# A nanobody interface on the PH domain of AFAP1L1

The binder covers a surface made mostly of β-strands on the PH domain of human actin filament-associated protein 1-like 1 (AFAP1L1). Aliphatic and aromatic side chains lie among polar ones here, beside an Asn-Gln-Gly loop. Structures and outcomes are computed rather than measured, with every effect drawn from a comparison of predicted interfaces.

Target sequence: EVPCCGYLNVLVNQGWKERWCRLKCNTLYFHKDHMDLRTHVNAIALQGCEVAPGFGPRHPFAFRILRNRQEVAILEASCSEDMGRWLGLLLVEMG

Starting nanobody: EVQLVESGGGVVQPGGSLRLSCAASGFTISDYAMYWYRQAAGIERELIASITPSGRTKYVDSVKGRFTISRDNSENTMYLQMNSLRAEDTGLYYCARPITSLYFDDFSDNSEYSYWGQGTLVTVSS

The predicted pose of the binder on its target:
């Protein structure tokens, strides 16, 4: 029922980049936009990952994906409800 | 603890060469996109070269053909080979690692969320 995709801001070396994120088969895919789903710019295999809310006071809707206690990705949702949706989706997908 | 230590800077004449090293500890260097920056006095830090986990490299136009970024995964060390040095290359050179391992294969300058070394000074003068 809850969509397993949506836009998130993704923190990379170039700063925050908006990506269409899609969760499928224990993998989080990153696309340039929602219209180009046949290719992706990167992906995270979620096996062995954890998710945690929080990053810094300037980004209250950010959350982190970790592996071996190291940050794989830092993602920012649009609001608290969107953040909760993504945290829930990721927790269910990771088991 | 993540640490980056640059070395290899020095004084060199125009047309000369230097090889900078960035020794990494606390993480596996090949898991991250890695970057070289430089900063001349009174100027903002400039991104000059990058290398991705897959080994793809990119350079700012002013150093293309003269500088080569590389890494040695067995030594957990990144390098910058600088040839045909010019006076304009004078500055403090830093290596950087983003705080996350996720990267997009874009070349653009943003240093707000990176681990930095102390820098190594390169002086090109006649």
């Amino acid at each position: 029922e809850v969509p397993c995709c949506g836009y998130l801001n993704v923190l990379v070396n170039q700063g925050w980049k908006e990506r269409w994120c899609r969760l499928k088969c224990n993998t989080l895919y990153f696309h340039k936009d929602h219209m180009d789903l046949r290719t992706h710019v990167n992906a995270i295999a979620l096996q062995g990952c954890e998710v945690a809310p929080g990053f810094g006071p300037r980004h209250p809707f950010a959350f982190r994906i970790l592996r071996n206690r190291q940050e794989v990705a830092i993602l920012e949702a649009s609001c608290s409800e969107d953040m909760g949706r993504w945290l829930g989706l990721l927790l269910v997908e990771m088991g | 603890e993540v640490q980056l230590v640059e070395s290899g800077g020095g004084v060199v004449q125009p047309g000369g060469s230097l090889r900078l090293s960035c020794a990494a500890s606390g993480f596996t260097i090949s898991d991250y996109a890695m970057y070289w920056y430089r900063q001349a006095a009174g100027i903002e830090r400039e991104l000059i070269a990058s290398i991705t986990p897959s080994g793809r490299t990119k350079y700012v136009d002013s150093v293309k053909g003269r500088f080569t970024i590389s890494r040695d995964n067995s030594e957990n060390t990144m390098y910058l080979q600088m040839n045909s040095l010019r006076a304009e290359d004078t500055g403090l050179y830093y290596c950087a690692r983003p705080i996350t391992s996720l990267y997009f294969d874009d070349f653009s300058d943003n240093s707000e969320y990176s681990y930095w070394g102390q820098g190594t000074l390169v002086t090109v003068s006649s």

Numbering is sequential along each chain and follows no antibody scheme. Each mutant is compared with the reference, the best design up to that point.

## CDR3 along the target strands

The first mutant is G26N+T100S+S101T+S114F. Binder Gly26 grazes target Gln70, Thr100 lies against target residues Glu71 to Ile74, Ser101 pairs its backbone with target Glu71 and Val72, and Ser114 hydrogen-bonds to target Asn13. Predicted binding is reduced. Ser100 retains only Glu71, Thr101 keeps backbone pairing only with Glu71, and Phe114 touches Asn13 without a hydrogen bond. Losing the Thr100 methyl group may loosen the fit, although no substitution is isolated.

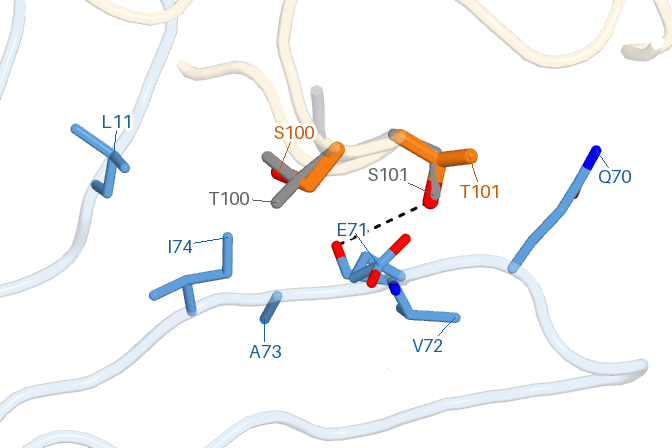
T100S+S101T beside target Gln70 to Ile74, with old side chains in gray, new ones in orange and target residues in blue. These views use one predicted model apiece and draw its polar contacts as dashes; a bond that most other predictions lack is treated as absent in the text.

S101A+Y103W changes two binder residues that bond through their backbones, Ser101 to target Glu71 and Val72, and Tyr103 to target Asn42. The modelled interaction gets weaker. Trp103 keeps its bond, but Ala101 loses Val72 and binder Thr100 no longer rests on Glu71 or Val72, suggesting a shift of the loop.

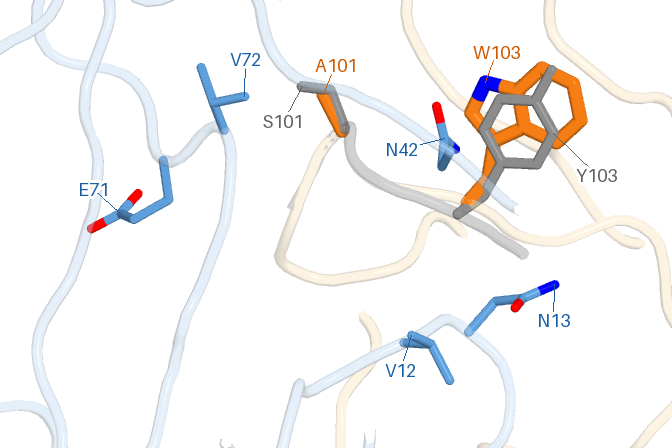
S101A+Y103W with target Asn42, Glu71 and Val72.

## The Phe30 patch and the Asn13 loop of the target

In Y32V+Y35R+F104H+S108Y, binder Tyr32, Tyr35 and Ser108 originally contact target Gln70, Asn13 and Gln14, respectively. Binder Phe104, in CDR3, sits among target Val10, Val12, Lys17, Arg19, Phe30, Val41 and Asn42. Predicted affinity falls sharply, and the nanobody cannot be placed reliably. A smaller, polar histidine probably suits this largely hydrophobic site poorly, though the other substitutions may contribute.

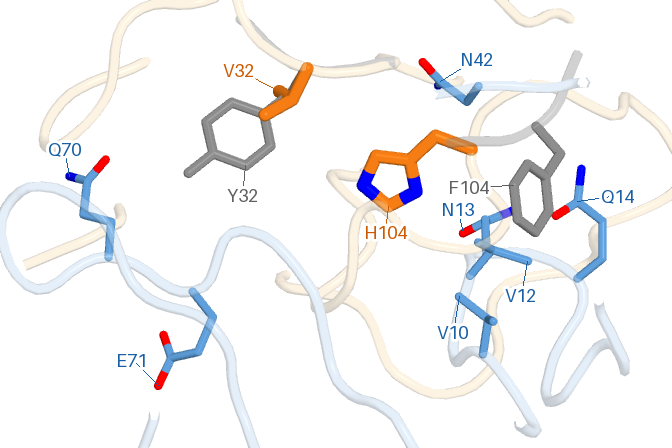
F104H+Y32V laid onto the earlier pose, with target Val10, Val12, Asn42 and Gln70.

I99T+T100R+F104E+D106S replaces binder Thr100 and Phe104 along with Ile99, which touches target Leu11, Phe55 and Ile74, and Asp106, which forms a salt bridge with target Lys17. The set is predicted to be severely damaging. No dependable binding geometry emerges. Likely causes include the cost of burying glutamate and the loss of nonpolar surface.

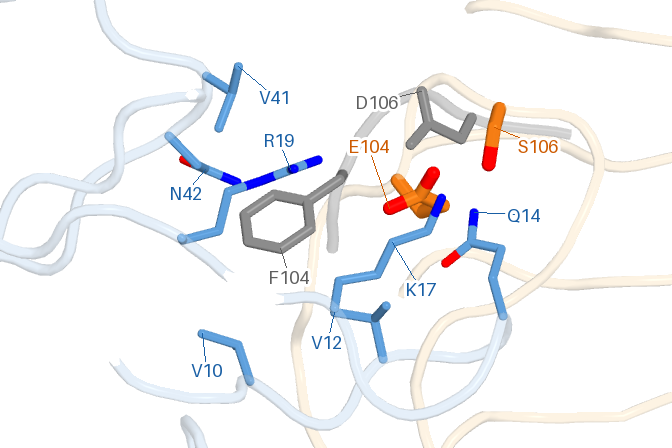
F104E+D106S overlaid on the earlier pose, with target Val10, Val12, Lys17 and Arg19.

L102Y+N110Y alters binder Leu102, nestled among target Phe30, Asn42, Ile44 and Ala73, and binder Asn110, which lies along target Asn13 to Gly15. Predicted binding is greatly reduced, leaving the arrangement of the complex uncertain. Tyrosine may be too long and polar for the space that leucine fills.

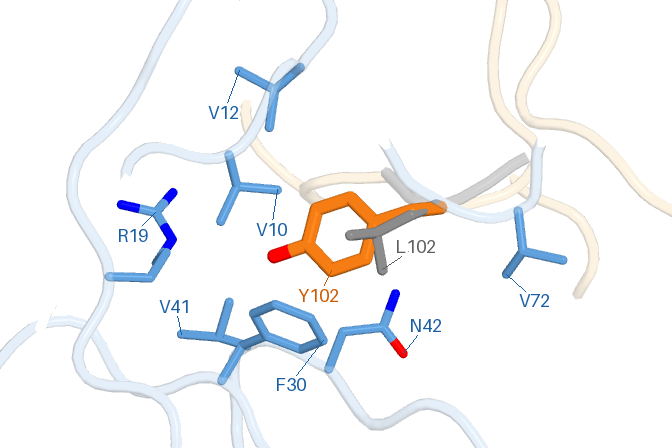
L102Y with target Phe30, Val41, Asn42 and Val72.

## Aromatic contacts near target Leu11 and Gln70

F27L+Y113F changes binder Phe27, in marginal contact with target Gln70, and Tyr113, which rests on target Leu11 and Phe55 and hydrogen-bonds to target Arg58. The pair is predicted to weaken binding. Neither new residue holds a consistent contact, so the tyrosine hydroxyl may help seat its ring in this reference.

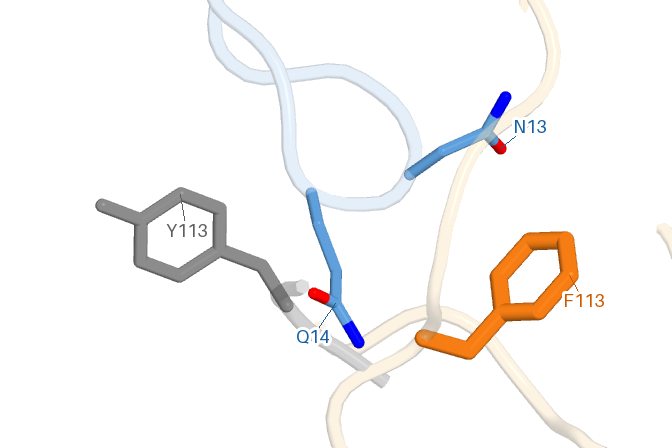
Y113F with target Asn13 and Gln14, the old binder laid onto the new pose.

Y32F removes the hydroxyl from binder Tyr32, a CDR1 residue hydrogen-bonded to target Gln70. Predicted binding is essentially unchanged, and the starting design remains the reference. Phe32 lies against Gln70, which may offset the missing bond. Elsewhere, binder Asp106 loses its salt bridge with target Lys17.

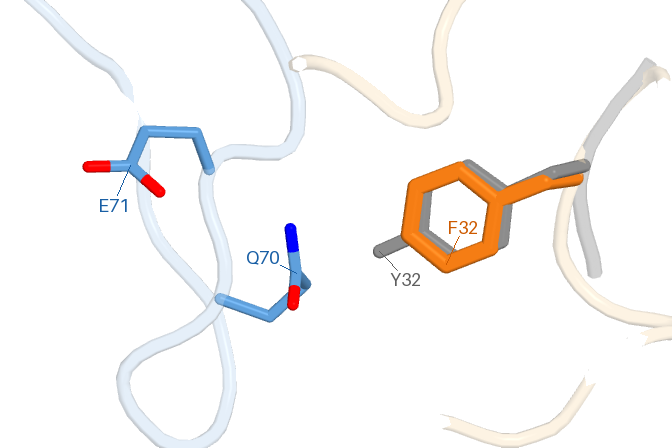
Y32F beside target Gln70 and Glu71.

## The CDR3 tip and its surroundings

L102Y+D106L changes binder Leu102, next to target Phe30, and Asp106, which contacts target Gln14 and Lys17. The modelled interaction gets much weaker, with no trustworthy placement of the binder. Both mutants containing Tyr102 behave this way, which points to crowding at that site without proving it.

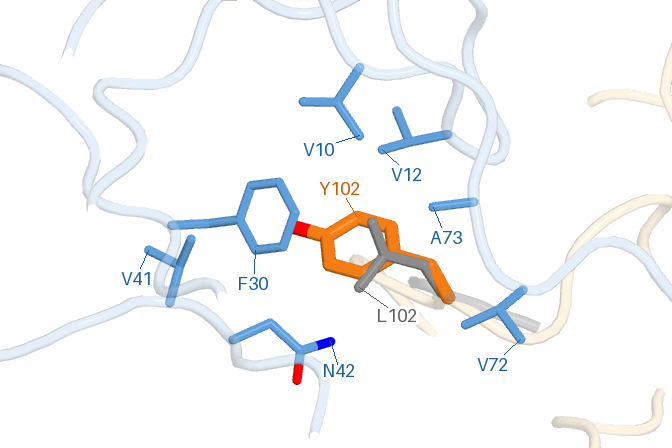
L102Y with target Phe30, Asn42, Val72 and Ala73.

S54D+D109S involves binder Ser54 in CDR2 and Asp109 in CDR3, neither in regular contact with the target. Predicted affinity rises, and this mutant becomes the reference. The new residues also stay clear of the target, while binder Ser114 loses its bond to target Asn13. The contacts do not explain the gain; altered charge distribution or loop shape might.

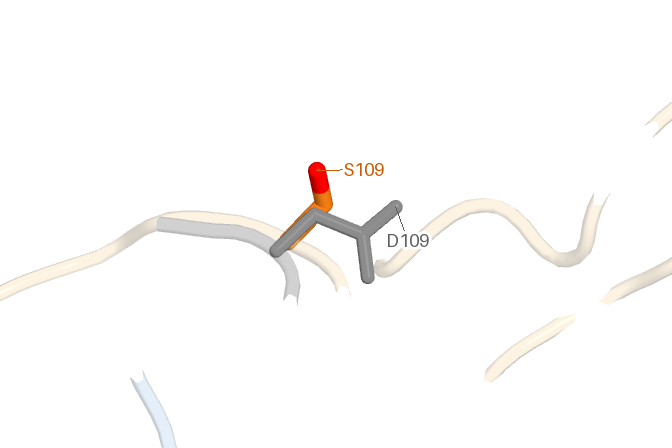
D109S, with no target residue close enough to be drawn.

A33V enlarges binder Ala33, a CDR1 residue with no lasting target contact. It is predicted to strengthen binding and is carried forward. Val33 makes no steady contact either, but binder Arg97 replaces Tyr32 as a hydrogen-bond partner of target Gln70. Binder Ser114 regains target Asn13, while Asp106 leaves target Gln14. Valine may act indirectly by adjusting how the binder's loops sit together.

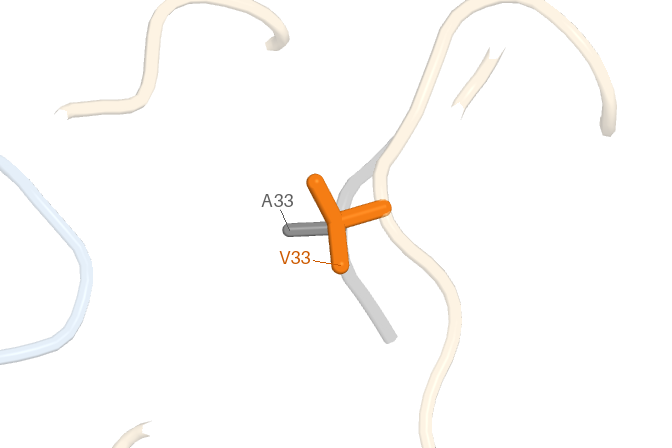
A33V, with no target residue near enough to appear.

## Side chains flanking the paired backbone

In G26N+T100H+Y103S+D105T, binder Gly26 and Tyr103 start with backbone bonds to target Gln70 and Asn42, respectively. Thr100 covers target Glu71 to Ile74, and Asp105 brushes target Gln14. Predicted affinity falls steeply. Both backbone bonds survive, but His100 reaches toward target Leu11 and Val12 and gives up Val72 to Ile74, while binder Phe104 loses target Arg19. As with serine earlier, the lost contacts suggest that threonine's compact, branched shape suits this strand.

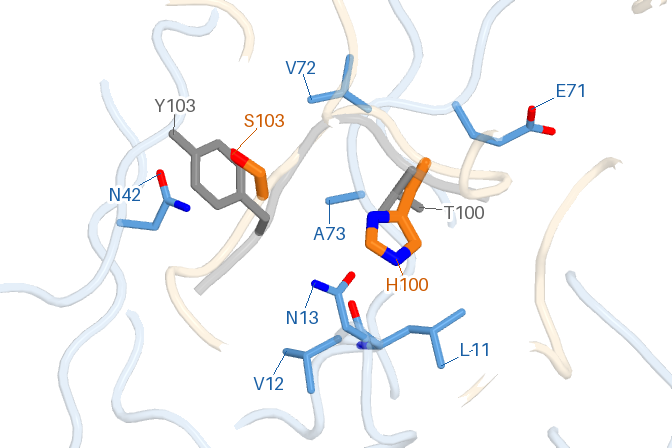
T100H+Y103S with target Leu11, Val12, Asn42 and Glu71.

S101F+L102V+S108A+Y113H changes binder Ser101 and Leu102, both backbone-paired with target Val72, plus Ser108, bonded to target Asn13, and Tyr113, lying on target Leu11. The combination is predicted to weaken binding greatly. Yet the pairing persists, Val102 keeps leucine's partners, and Phe101 adds contact with target Ile44. Binder positions 108 and 114 lose their bonds to Asn13, while His113 gains one through its backbone. These contacts explain little of so large a drop, although the shorter valine may fill its site less completely.

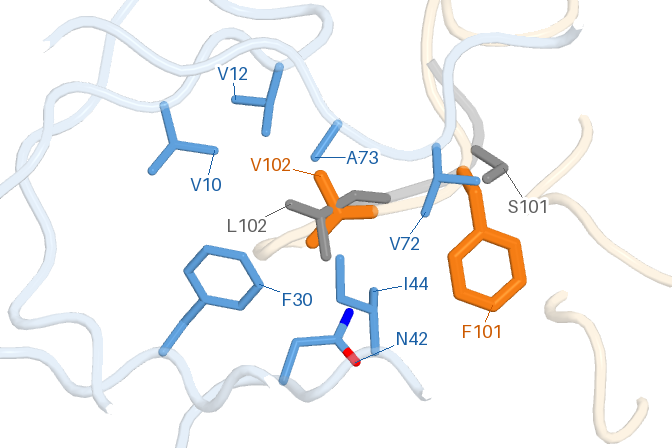
L102V+S101F with target Phe30, Ile44, Val72 and Ala73.

## The rims at target Asn13 and Gln70

Y35S+S111L replaces binder Tyr35, which leans on target Asn13, and binder Ser111, which only skims it. Predicted binding is strongly reduced, and no well-defined complex results. Removing the ring may deprive CDR3 of support, or leucine may disturb the loop; the two cannot be separated.

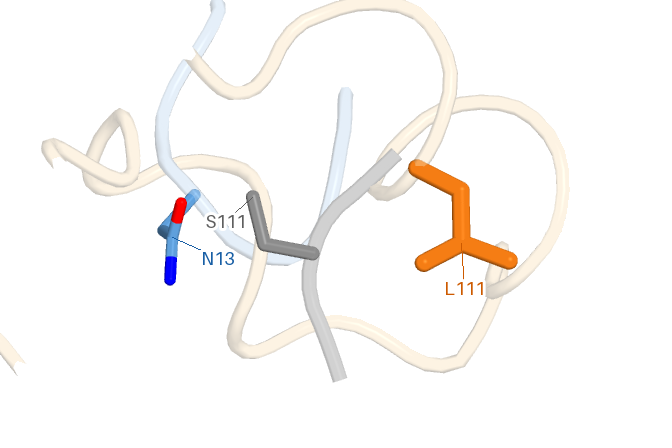
S111L superimposed on the earlier pose, with target Asn13.

Y32F is next applied to the Val33-containing reference, where binder Tyr32 lightly touches target Gln70 and Glu71. Here the modelled interaction gets weaker. Phe32 settles against Gln70, and binder Arg97 loses its hydrogen bond to that residue. The starting design has no such bond to lose, which may be why the same substitution is tolerated there.

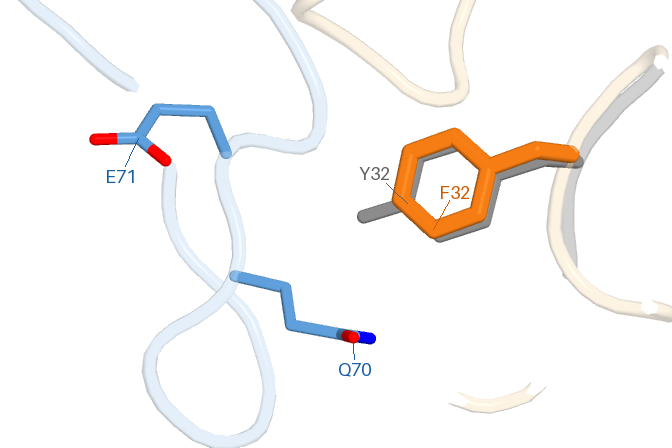
Y32F with target Gln70 and Glu71.

G26Y+Y32P+S101D+S108L alters binder Gly26 and Tyr32 at target Gln70, Ser101 at target Glu71 and Val72, and Ser108 at target Asn13 and Gln14. Predicted affinity falls. Asp101 preserves the backbone pairing, but Tyr26 and Pro32 disengage, binder Arg97 loses Gln70, and Leu108 lacks the bond to Asn13. Removing glycine and introducing proline plausibly reshapes CDR1.

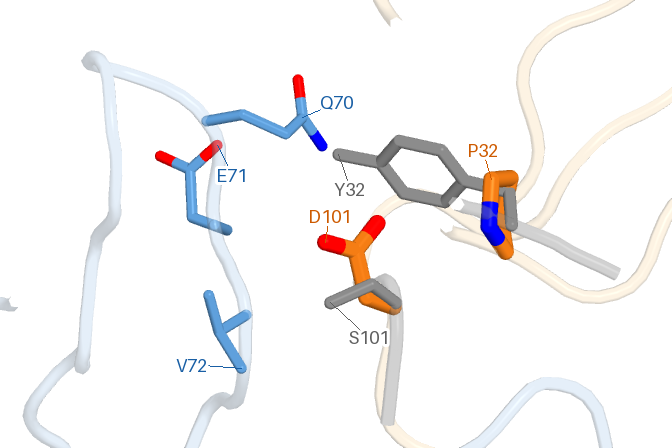
S101D+Y32P with target Gln70, Glu71 and Val72.

Y32F+R56T+S101A+S111G changes binder Tyr32 near target Gln70, the backbone-paired Ser101, Ser111 at the fringe of target Asn13, and Arg56, a CDR2 residue without a stable target partner. Predicted binding is improved, making this the reference. Phe32 rests on Gln70 while binder Arg97 keeps its bond, and Ala101 pairs with both target Glu71 and Val72. Thr56 and Gly111 add no contacts. The source of the gain is unresolved, especially as Y32F alone is predicted to be damaging in the same background.

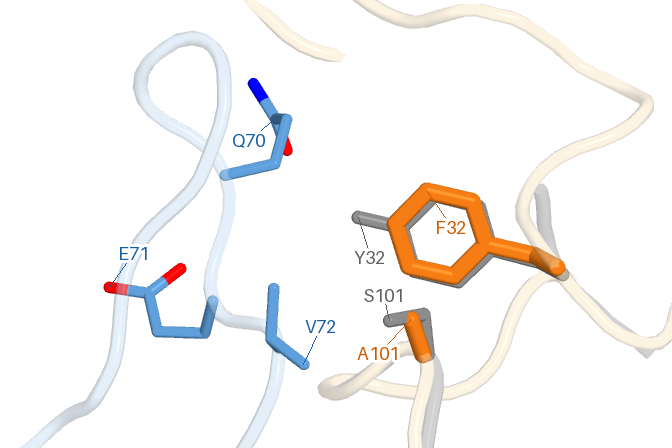
S101A+Y32F with target Gln70, Glu71 and Val72.

## The site between target Val12 and Val41

F104N replaces only the binder ring lodged among target Val10, Val12, Phe30, Val41 and their neighbours. The substitution is predicted to be highly damaging. Asn104 abandons that site and hydrogen-bonds to target Asn13 and Gln14 instead. These polar bonds apparently cannot repay the loss of hydrophobic burial, in keeping with the mutants containing His104 and Glu104.

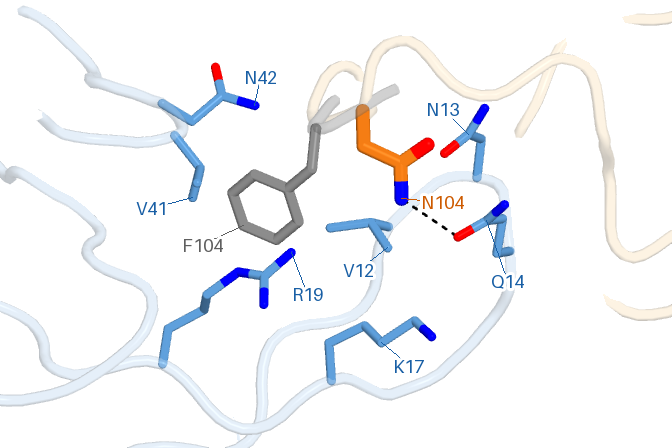
F104N with target Val12, Asn13, Gln14 and Val41.

## The whole interface

The best design carries Y32F+A33V+S54D+R56T+S101A+D109S+S111G. Its predicted binding is greatly improved over the start, and its interface is modelled with confidence.

Final nanobody: EVQLVESGGGVVQPGGSLRLSCAASGFTISDFVMYWYRQAAGIERELIASITPDGTTKYVDSVKGRFTISRDNSENTMYLQMNSLRAEDTGLYYCARPITALYFDDFSSNGEYSYWGQGTLVTVSS

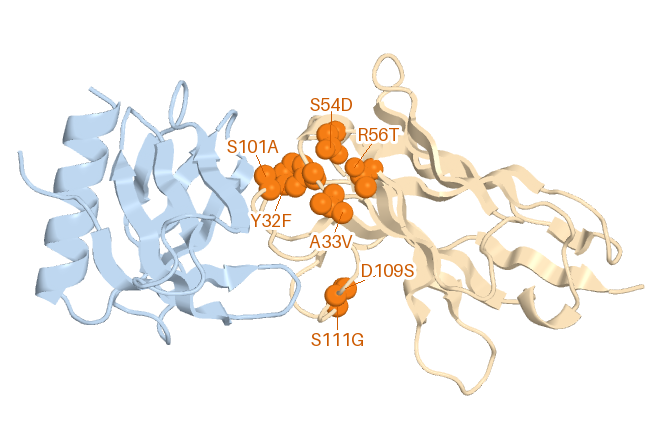
The final complex, with the target in pale blue, the binder in pale orange and side chains that differ from the start as orange spheres.

The predictions favor a CDR3 that pairs its backbone with target Glu71 and Val72 while placing binder Leu102 and Phe104 around target Phe30. The case for a hydrophobic ring at binder position 104 is the most direct. Combined substitutions also support leucine at 102 and threonine at 100, with nonpolar Ile99 against target Phe55 and Ile74, and Tyr113 against target Leu11. Binder position 101 bonds through its backbone, and alanine can suffice there.

At the rims, the favored design has hydrogen bonds from binder Gly26 and Arg97 to target Gln70, from binder Asp105, Ser108 and Asn110 to target Gln14, and from binder Ser114 to target Asn13. Away from direct contact, A33V and S54D+D109S are predicted to be advantageous, whereas the effect of Y32F depends on its background. The predictions argue against polar or charged residues at binder position 104 and, less conclusively, against tyrosine at 102, larger side chains at 100 and replacement of Gly26 or Tyr35.